# Fitting a nanobody to the helices of an IstB-like domain

The site on this IstB-like ATP-binding protein domain-containing protein from Bacillaceae posed a mixed chemical problem. Its helices exposed aliphatic side chains beside amides and charged groups, and a neighboring loop offered both rings and polar backbone. A binder had to cover the greasy surface without burying polar atoms unpaired.

Target sequence: MDQQTQLIQLCKDLRLPSIRKMVQDTSNFNHPNQAYEVLLQVLKQEKADRFIRAKQNRIRAANFPQKKLLDELVEEALPE

Starting nanobody: EVQLVESGGGLVQAGGSLRLSCVASGITISNKPIAWYRQPPGNERDWVATILFGRTYYADSVKGRFTVSRDNAKNTLYLQMNSLEPEDTATYYCWDLFTGIWGQGTLVTVSS

Predicted complex (target, then binder):
């Protein structure tokens, strides 16, 4: 699987449509291979960080409700 | 013309702190992915940290010790380096993922 394909799949898994659109068009980058290497490291780290946050949120949810799906949509819907 | 200029490097004792600056001109950094890299003497450039869409990401070797921040008004990216170790000795560069442009670098020397 090439770097662009891996990035697109990571963006889908992480629900990051703005980043997905950016990586789909290689003309957004003067040096796409180098940029994609960095983005792969970054998005793999984001996936791991979200797994840790999701575990911590389940522990806290016993004390108050969390609207995780809405929070994720709001995060992605503010591209500025 | 697009330029990235790093500064703030120097000699520091192990356990000390430094803050590096990357000042950009010719581009606006507020919504761009900018990375910090470092090149230890005699070695290849290693990724250190990246800021992307308001989120920051770090190499395992610097997590918890280094913090990236950005001042959009000054068009400047910062790298706060705490608890420095001799293995952090390197020339530090900022790199713009879109243009592929590197800065000139700033040398950090951490003595034991």
């Amino acid at each position: 699987m090439d770097q662009q394909t891996q990035l697109i799949q990571l963006c889908k898994d992480l629900r990051l449509p703005s980043i997905r659109k950016m990586v789909q068009d290689t003309s957004n980058f003067n040096h796409p291979n180098q940029a994609y290497e960095v983005l792969l490291q970054v998005l793999k780290q984001e996936k791991a960080d979200r797994f840790i946050r999701a575990k911590q949120n389940r522990i806290r949810a016993a004390n108050f409700p969390q609207k995780k799906l809405l929070d994720e949509l709001v995060e992605e819907a503010l591209p500025e | 013309e697009v330029q990235l200029v790093e500064s703030g490097g120097g000699l520091v004792q192990a356990g000390g702190s430094l803050r590096l600056s990357c000042v950009a001109s010719g581009i606006t950094i507020s919504n761009k992915p900018i990375a910090w890299y470092r090149q230890p003497p005699g070695n290849e450039r290693d990724w250190v940290a990246t800021i992307l869409f308001g989120r920051t990401y770090y190499a395992d070797s610097v997590k918890g010790r280094f913090t990236v921040s950005r001042d959009n008004a000054k068009n400047t990216l910062y790298l706060q380096m705490n608890s420095l170790e001799p293995e952090d000795t390197a020339t530090y560069y900022c790199w713009d993922l879109f243009t592929g442009i590197w800065g000139q670098g700033t040398l950090v020397t951490v003595s034991s």

All structures and binding changes described here were computational predictions, not experimental observations. Residues are numbered sequentially along each chain, not by an antibody scheme. Each mutant was made from, and compared with, the best design so far, called the baseline.

## 1. p.Lys32Arg/p.Phe53Leu

In the starting nanobody, Lys32 of CDR1 had no lasting target contact, while Phe53 of CDR2 rested on target Ile19. The pair of mutations was predicted to boost binding and entered the baseline. Arg32 found no steady partner either, whereas Leu53 kept target Ile19 and added Ala77. Leucine may have fitted better, though neither mutation was tested alone.

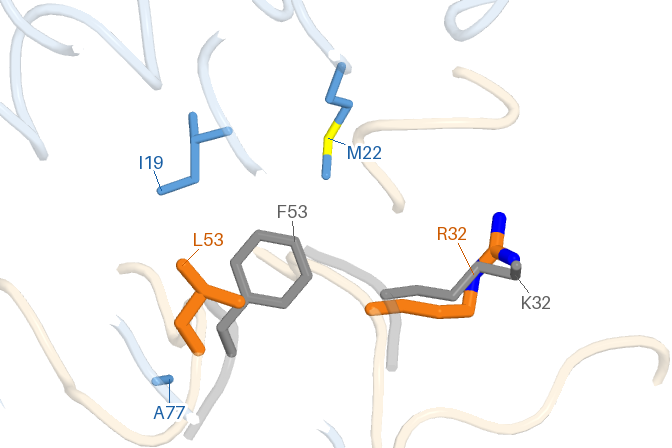
The p.Lys32Arg/p.Phe53Leu mutations, with old side chains in gray, new ones in orange, and target Ile19, Met22 and Ala77 in blue. Here and below, any dashes link polar atoms that lie close in one sampled model; a bond that most other predictions lack is treated as absent in the text.

## 2. p.Leu52Gln

Leu52 in CDR2 lay against target Ile19 and Val42. Glutamine was predicted to diminish binding sharply. No reliable bound arrangement emerged, plausibly because an amide gave up water without finding hydrogen-bond partners on this aliphatic patch.

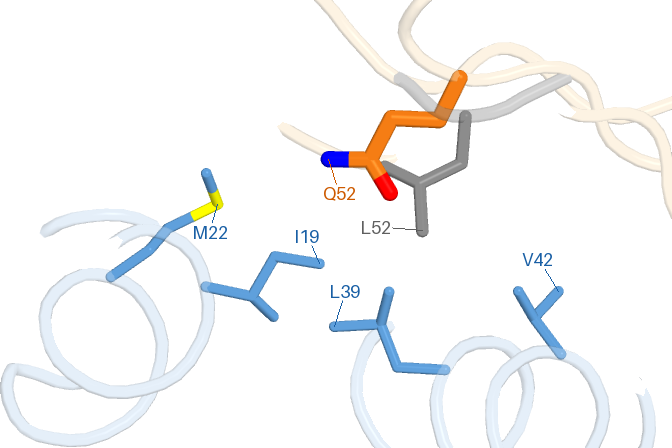
The p.Leu52Gln mutant overlaid on the baseline pose, with target Ile19, Met22, Leu39 and Val42.

## 3. p.Phe98Tyr

Phe98 in CDR3 contacted target Met22 and Phe29, and its backbone hydrogen-bonded to that of target Asn30. Predicted binding was essentially unchanged with tyrosine, so phenylalanine stayed. The same contacts persisted, and the hydroxyl apparently added nothing useful.

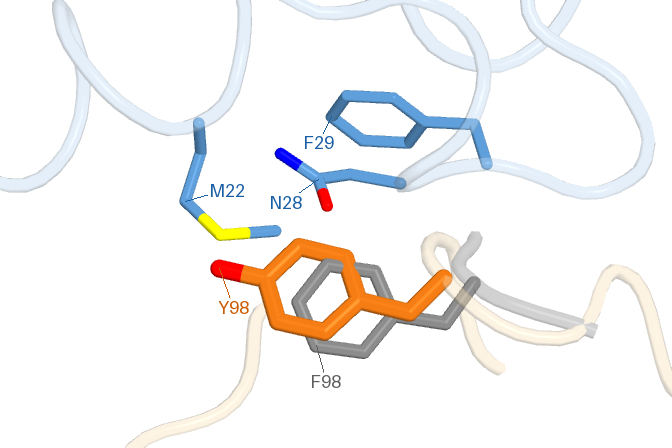
The p.Phe98Tyr mutation beside target Met22, Asn28 and Phe29.

## 4. p.Leu97Ile/p.Thr99Arg

Within CDR3, Leu97 covered target Ala35, Val38 and Leu39, and Thr99 made a backbone hydrogen bond to target Asn30. This mutant was predicted to diminish binding. Both new residues kept those contacts, and binder Leu53 reached target Leu16. However, binder Tyr37 and Thr50 left target Val38, and binder Phe98 lost its bond to target Asn30. The nanobody seemed to have shifted, through either mutation or both.

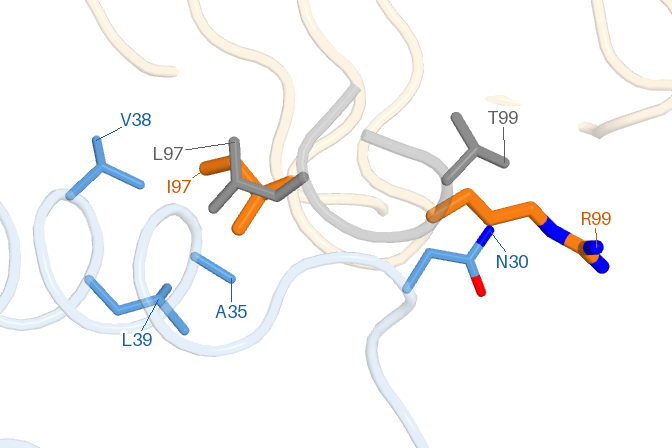
The p.Leu97Ile/p.Thr99Arg mutations with target Asn30, Ala35, Val38 and Leu39.

## 5. p.Tyr57Glu/p.Tyr58Trp

Tyr57 in CDR2 lay across target Val42, Gln45 and Glu46, hydrogen-bonding to the last, while its neighbor Tyr58 made a backbone hydrogen bond to target Gln45. Together the mutations were predicted to diminish binding severely, leaving no convincing complex. A carboxylate near target Glu46 could have been repelled, although the bulky tryptophan might also have contributed.

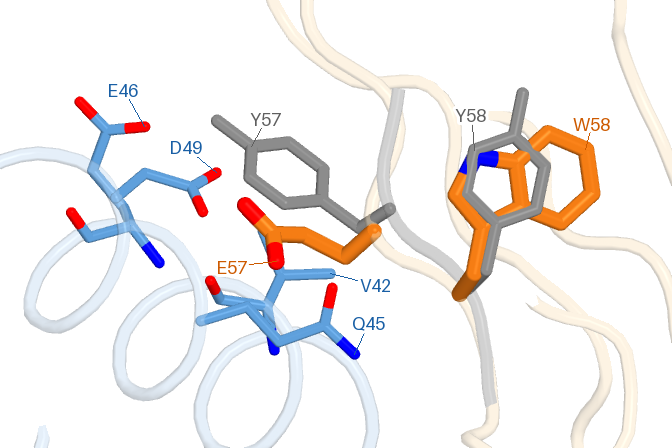
The p.Tyr57Glu/p.Tyr58Trp mutant overlaid on the baseline pose, with target Val42, Gln45, Glu46 and Asp49.

## 6. p.Leu52Phe/p.Gly100Ser

Binder Leu52 bridged target Ile19 and Val42, and Gly100 in CDR3 only grazed target His31. The prediction was for diminished binding. Phe52 retained target Ile19 but lost Val42, Ser100 brushed target Asn30 and His31, and binder Leu97 gained target Phe29. A flat ring perhaps fitted between the helices less well than leucine, but its effect was not isolated.

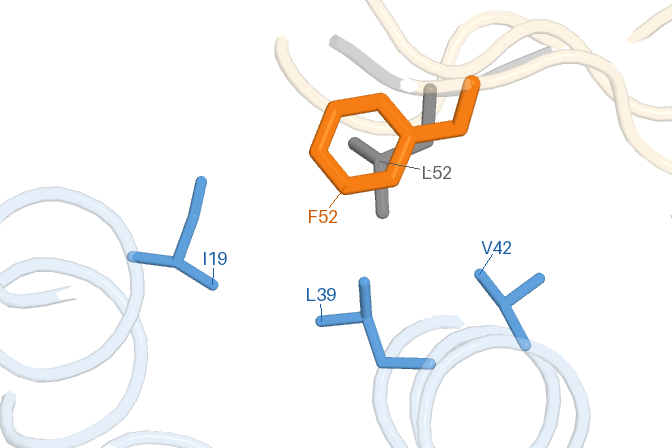
The p.Leu52Phe mutation among target Ile19, Leu39 and Val42.

## 7. p.Leu97Trp/p.Phe98Thr

Binder Leu97 sat on target Ala35, Val38 and Leu39, with Phe98 alongside on target Met22 and Phe29. Replacing both was predicted to diminish binding greatly, and the nanobody could not be placed with confidence. Tryptophan may have crowded the helix, threonine may have left hydrophobic surface uncovered, or both.

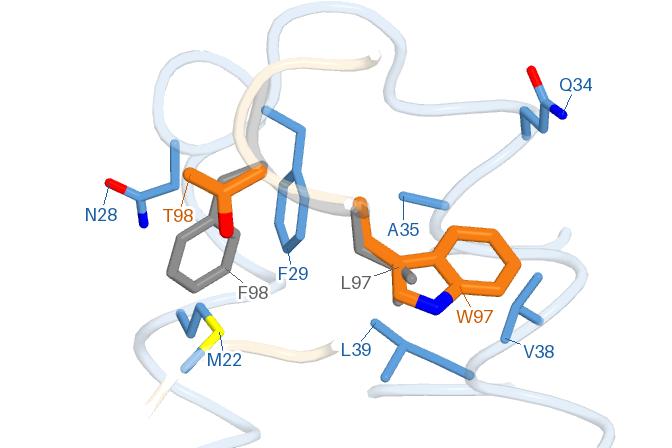
The p.Leu97Trp/p.Phe98Thr mutant overlaid on the baseline pose, with target Met22, Phe29, Ala35, Val38 and Leu39.

## 8. p.Arg55Asp/p.Phe98Leu

Arg55 in CDR2 formed salt bridges with target Glu46 and Asp49, though it also lay near target Arg53. Binder Phe98 covered target Met22 and Phe29. The combination was predicted to diminish binding steeply and gave no dependable pose. Reversing a charge beside two carboxylates was a likely cause, but this mutant alone could not separate the mutations.

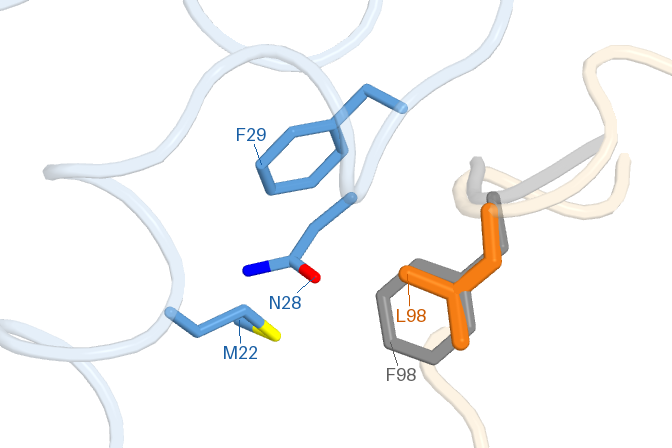
The p.Phe98Leu mutation near target Met22, Asn28 and Phe29.

## 9. p.Tyr57Leu/p.Thr99Ser

Binder Tyr57 combined helix packing with a hydrogen bond to target Glu46, while Thr99 had its backbone bond to target Asn30. Predicted binding was greatly diminished, and the binding mode became uncertain. Leucine could not supply the side-chain hydrogen bond, which offered one possible explanation.

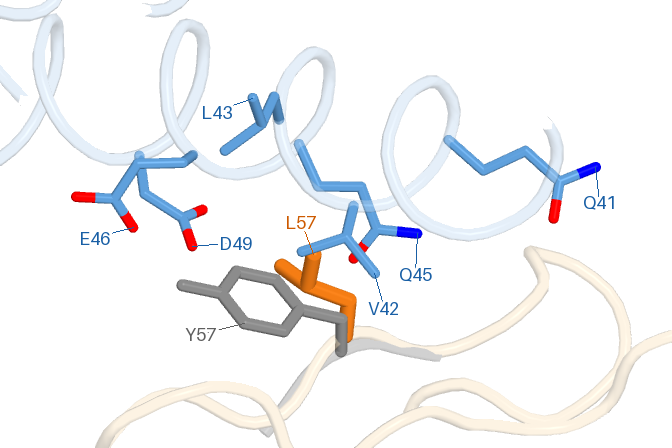
The p.Tyr57Leu mutation overlaid on the baseline pose, with target Val42, Gln45, Glu46 and Asp49.

## 10. p.Arg55Trp

Binder Arg55 paired with target Glu46 and Asp49. Tryptophan in its place was predicted to diminish binding. The indole settled on target Leu16, and binder Tyr37 lost target Val38. The new hydrophobic contact apparently did not repay the missing salt bridges.

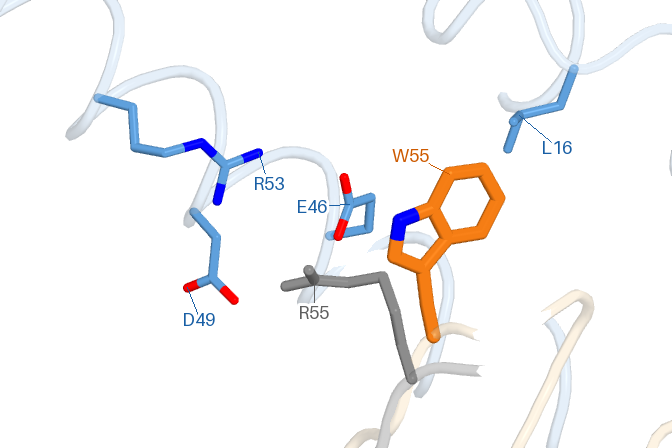
The p.Arg55Trp mutation with target Leu16, Glu46, Asp49 and Arg53.

## 11. p.Tyr57Lys

Binder Tyr57 spanned target Val42, Gln45 and Glu46. Lysine was predicted to diminish binding drastically, with no trustworthy complex to inspect. Despite the nearby acids, positive charge seemed a poor substitute for tyrosine's packing and hydrogen-bond geometry.

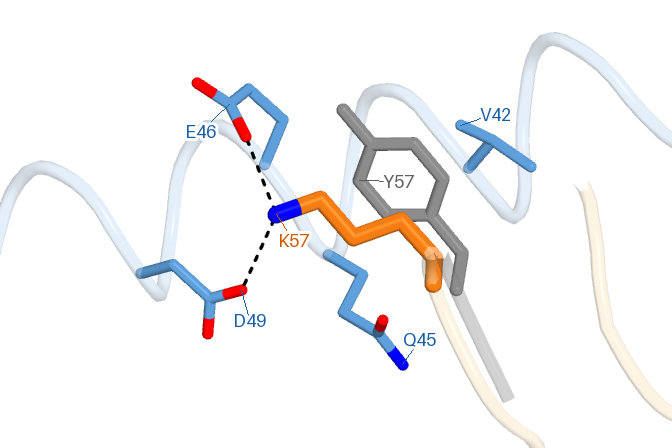
The p.Tyr57Lys mutation beside target Val42, Gln45, Glu46 and Asp49.

## 12. p.Thr50Tyr

Thr50 in CDR2 was tucked against target Val38 and Val42. Tyrosine here was predicted to diminish binding severely. No well-defined pose resulted, probably because the ring needed more room than this close approach to the helix allowed.

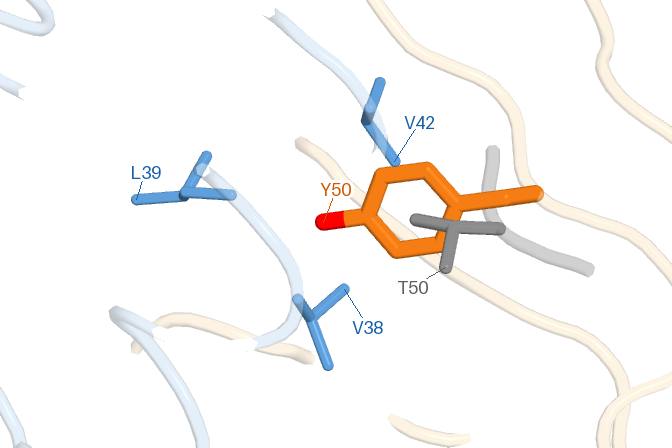
The p.Thr50Tyr mutation with target Val38, Leu39 and Val42.

## 13. p.Tyr57Asn/p.Tyr58Asn

Binder Tyr57 hydrogen-bonded to target Glu46, and Tyr58 made a backbone bond to target Gln45. With two asparagines, predicted binding diminished greatly and the docking was unresolved. Asparagine may have been too short to reach the partners of position 57, although losing the ring at 58 could also have mattered.

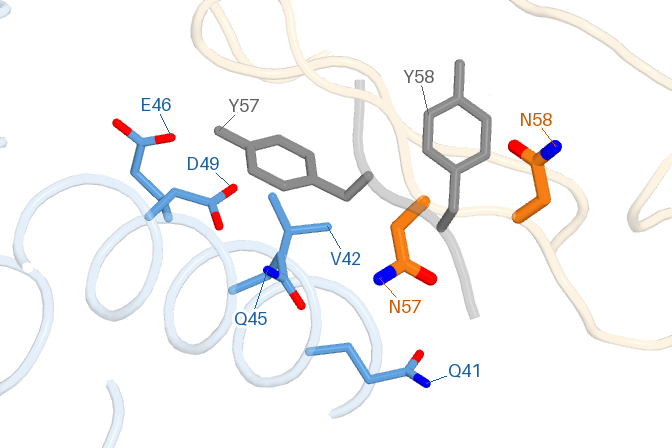
The p.Tyr57Asn/p.Tyr58Asn mutations with target Gln41, Val42, Gln45, Glu46 and Asp49.

## 14. p.Phe98Leu

Binder Phe98 leaned on target Met22 and Phe29. Leucine alone was predicted to boost binding and was carried forward. It preserved both contacts and the backbone bond to target Asn30, so the contacts did not explain the gain. A ring was evidently dispensable, which pointed to Asp55 as the liability in mutant 8.

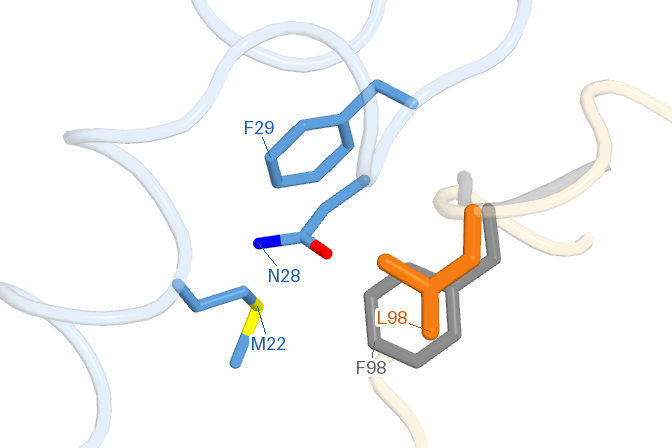
The p.Phe98Leu mutation beside target Met22, Asn28 and Phe29.

## 15. p.Thr99Ser

Binder Thr99 engaged target Asn30 through a backbone hydrogen bond. Serine left predicted binding about level and was not retained. The bond survived, as expected for a main-chain interaction, and binder Trp47 picked up target Val38. This tolerance suggested that Leu57 had caused the loss in mutant 9.

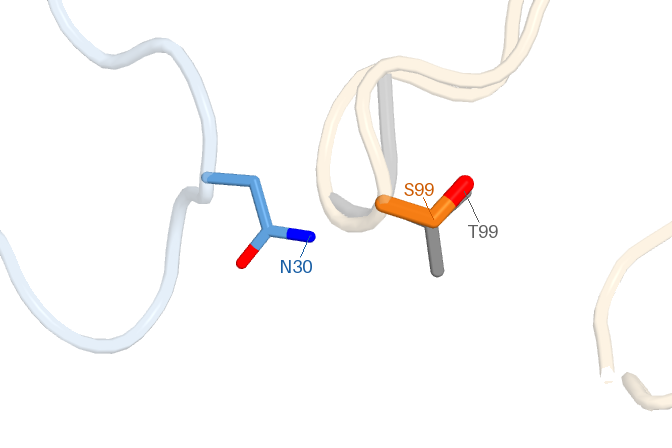
The p.Thr99Ser mutation next to target Asn30.

## 16. p.Trp95Tyr

Trp95 in CDR3 covered target Gln34 and Ala35. The exchange was predicted to diminish binding sharply. Tyr95 reached only target Gln34, suggesting that the broader indole filled space that a single ring could not.

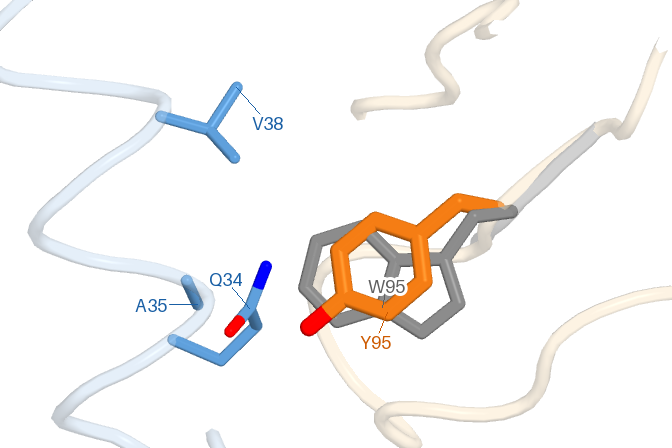
The p.Trp95Tyr mutation with target Gln34, Ala35 and Val38.

## 17. p.Leu98Met/p.Gly100Ser

Binder Leu98 touched target Met22 and Phe29, while Gly100 scarcely met target His31. This pair was predicted to boost binding, and both joined the baseline. Met98 kept the earlier contacts and added target Asn28, Ser100 settled against target His31, and binder Pro33 gained target Met22. Fuller coverage of the target loop probably helped, though neither mutation could be credited separately.

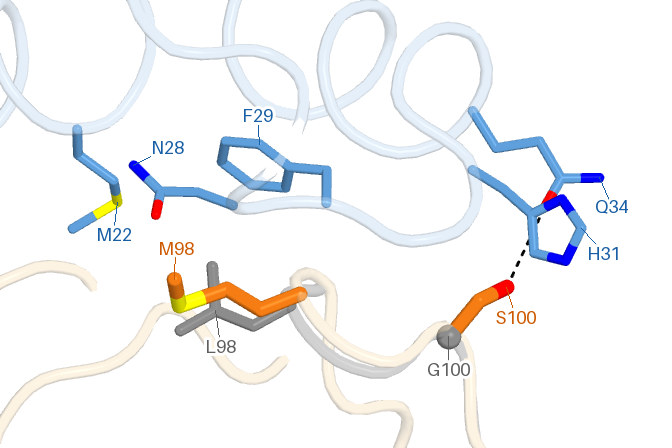
The p.Leu98Met/p.Gly100Ser mutations with target Met22, Asn28, Phe29, His31 and Gln34.

## 18. p.Tyr57Gln

Binder Tyr57 still lay over target Val42, Gln45 and Glu46. Glutamine was predicted to leave binding much the same, so tyrosine remained. Gln57 kept that packing and hydrogen-bonded to target Gln45, Glu46 and Asp49, while binder Leu52 and Leu97 lost target Leu39 and Ala35, respectively. A neutral donor with enough reach could apparently replace the ring, although the other substitutions here had been made on an earlier baseline.

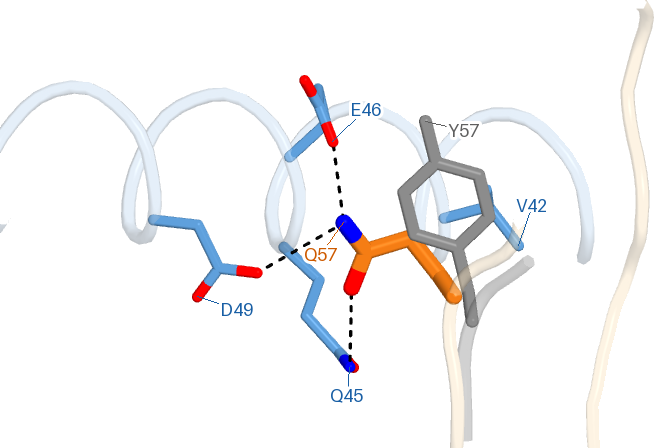
The p.Tyr57Gln mutation beside target Val42, Gln45, Glu46 and Asp49.

## The resulting nanobody

Mutant 17 was the best design, differing from the start by p.Lys32Arg/p.Phe53Leu/p.Phe98Met/p.Gly100Ser. Together these were predicted to boost binding greatly, and the interface was modelled with confidence.

Final sequence: EVQLVESGGGLVQAGGSLRLSCVASGITISNRPIAWYRQPPGNERDWVATILLGRTYYADSVKGRFTVSRDNAKNTLYLQMNSLEPEDTATYYCWDLMTSIWGQGTLVTVSS

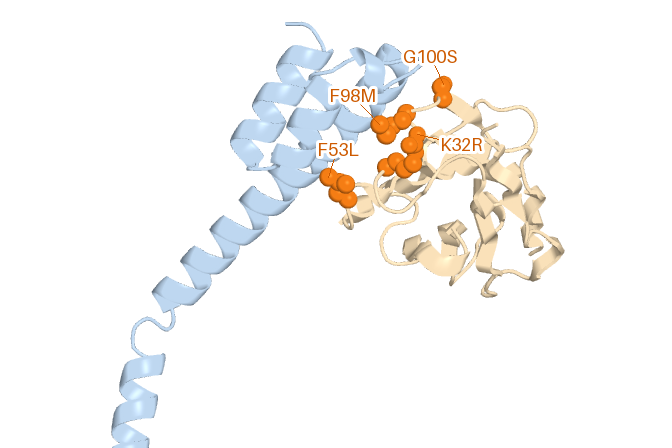
The final complex, with the target in pale blue, the binder in pale orange and side chains that differ from the start as orange spheres.

## What this target asked of a binder

The predictions favored closely fitted side chains over the target's helices: compact Thr50 against target Val42, leucines at 52 and 53 against target Ile19, broad Trp95 against target Gln34, and Leu97 over target Ala35, Val38 and Leu39. Along the target loop, they favored a flexible hydrophobic residue at binder position 98, best as methionine paired with Ser100, with the backbone bonds to target Asn30 intact. Threonine and serine served about equally at 99. Near target Glu46, they favored Arg55 and a neutral residue at 57 able both to pack and to donate a hydrogen bond, either tyrosine or glutamine.

The single mutations argued against bulk at binder position 50, polarity at 52, a smaller ring at 95, lysine at 57 and loss of the positive charge at 55. Less directly, the paired mutations warned against acids at 55 or 57, leucine or asparagine at 57, and reshaping the leucines at 52 and 97.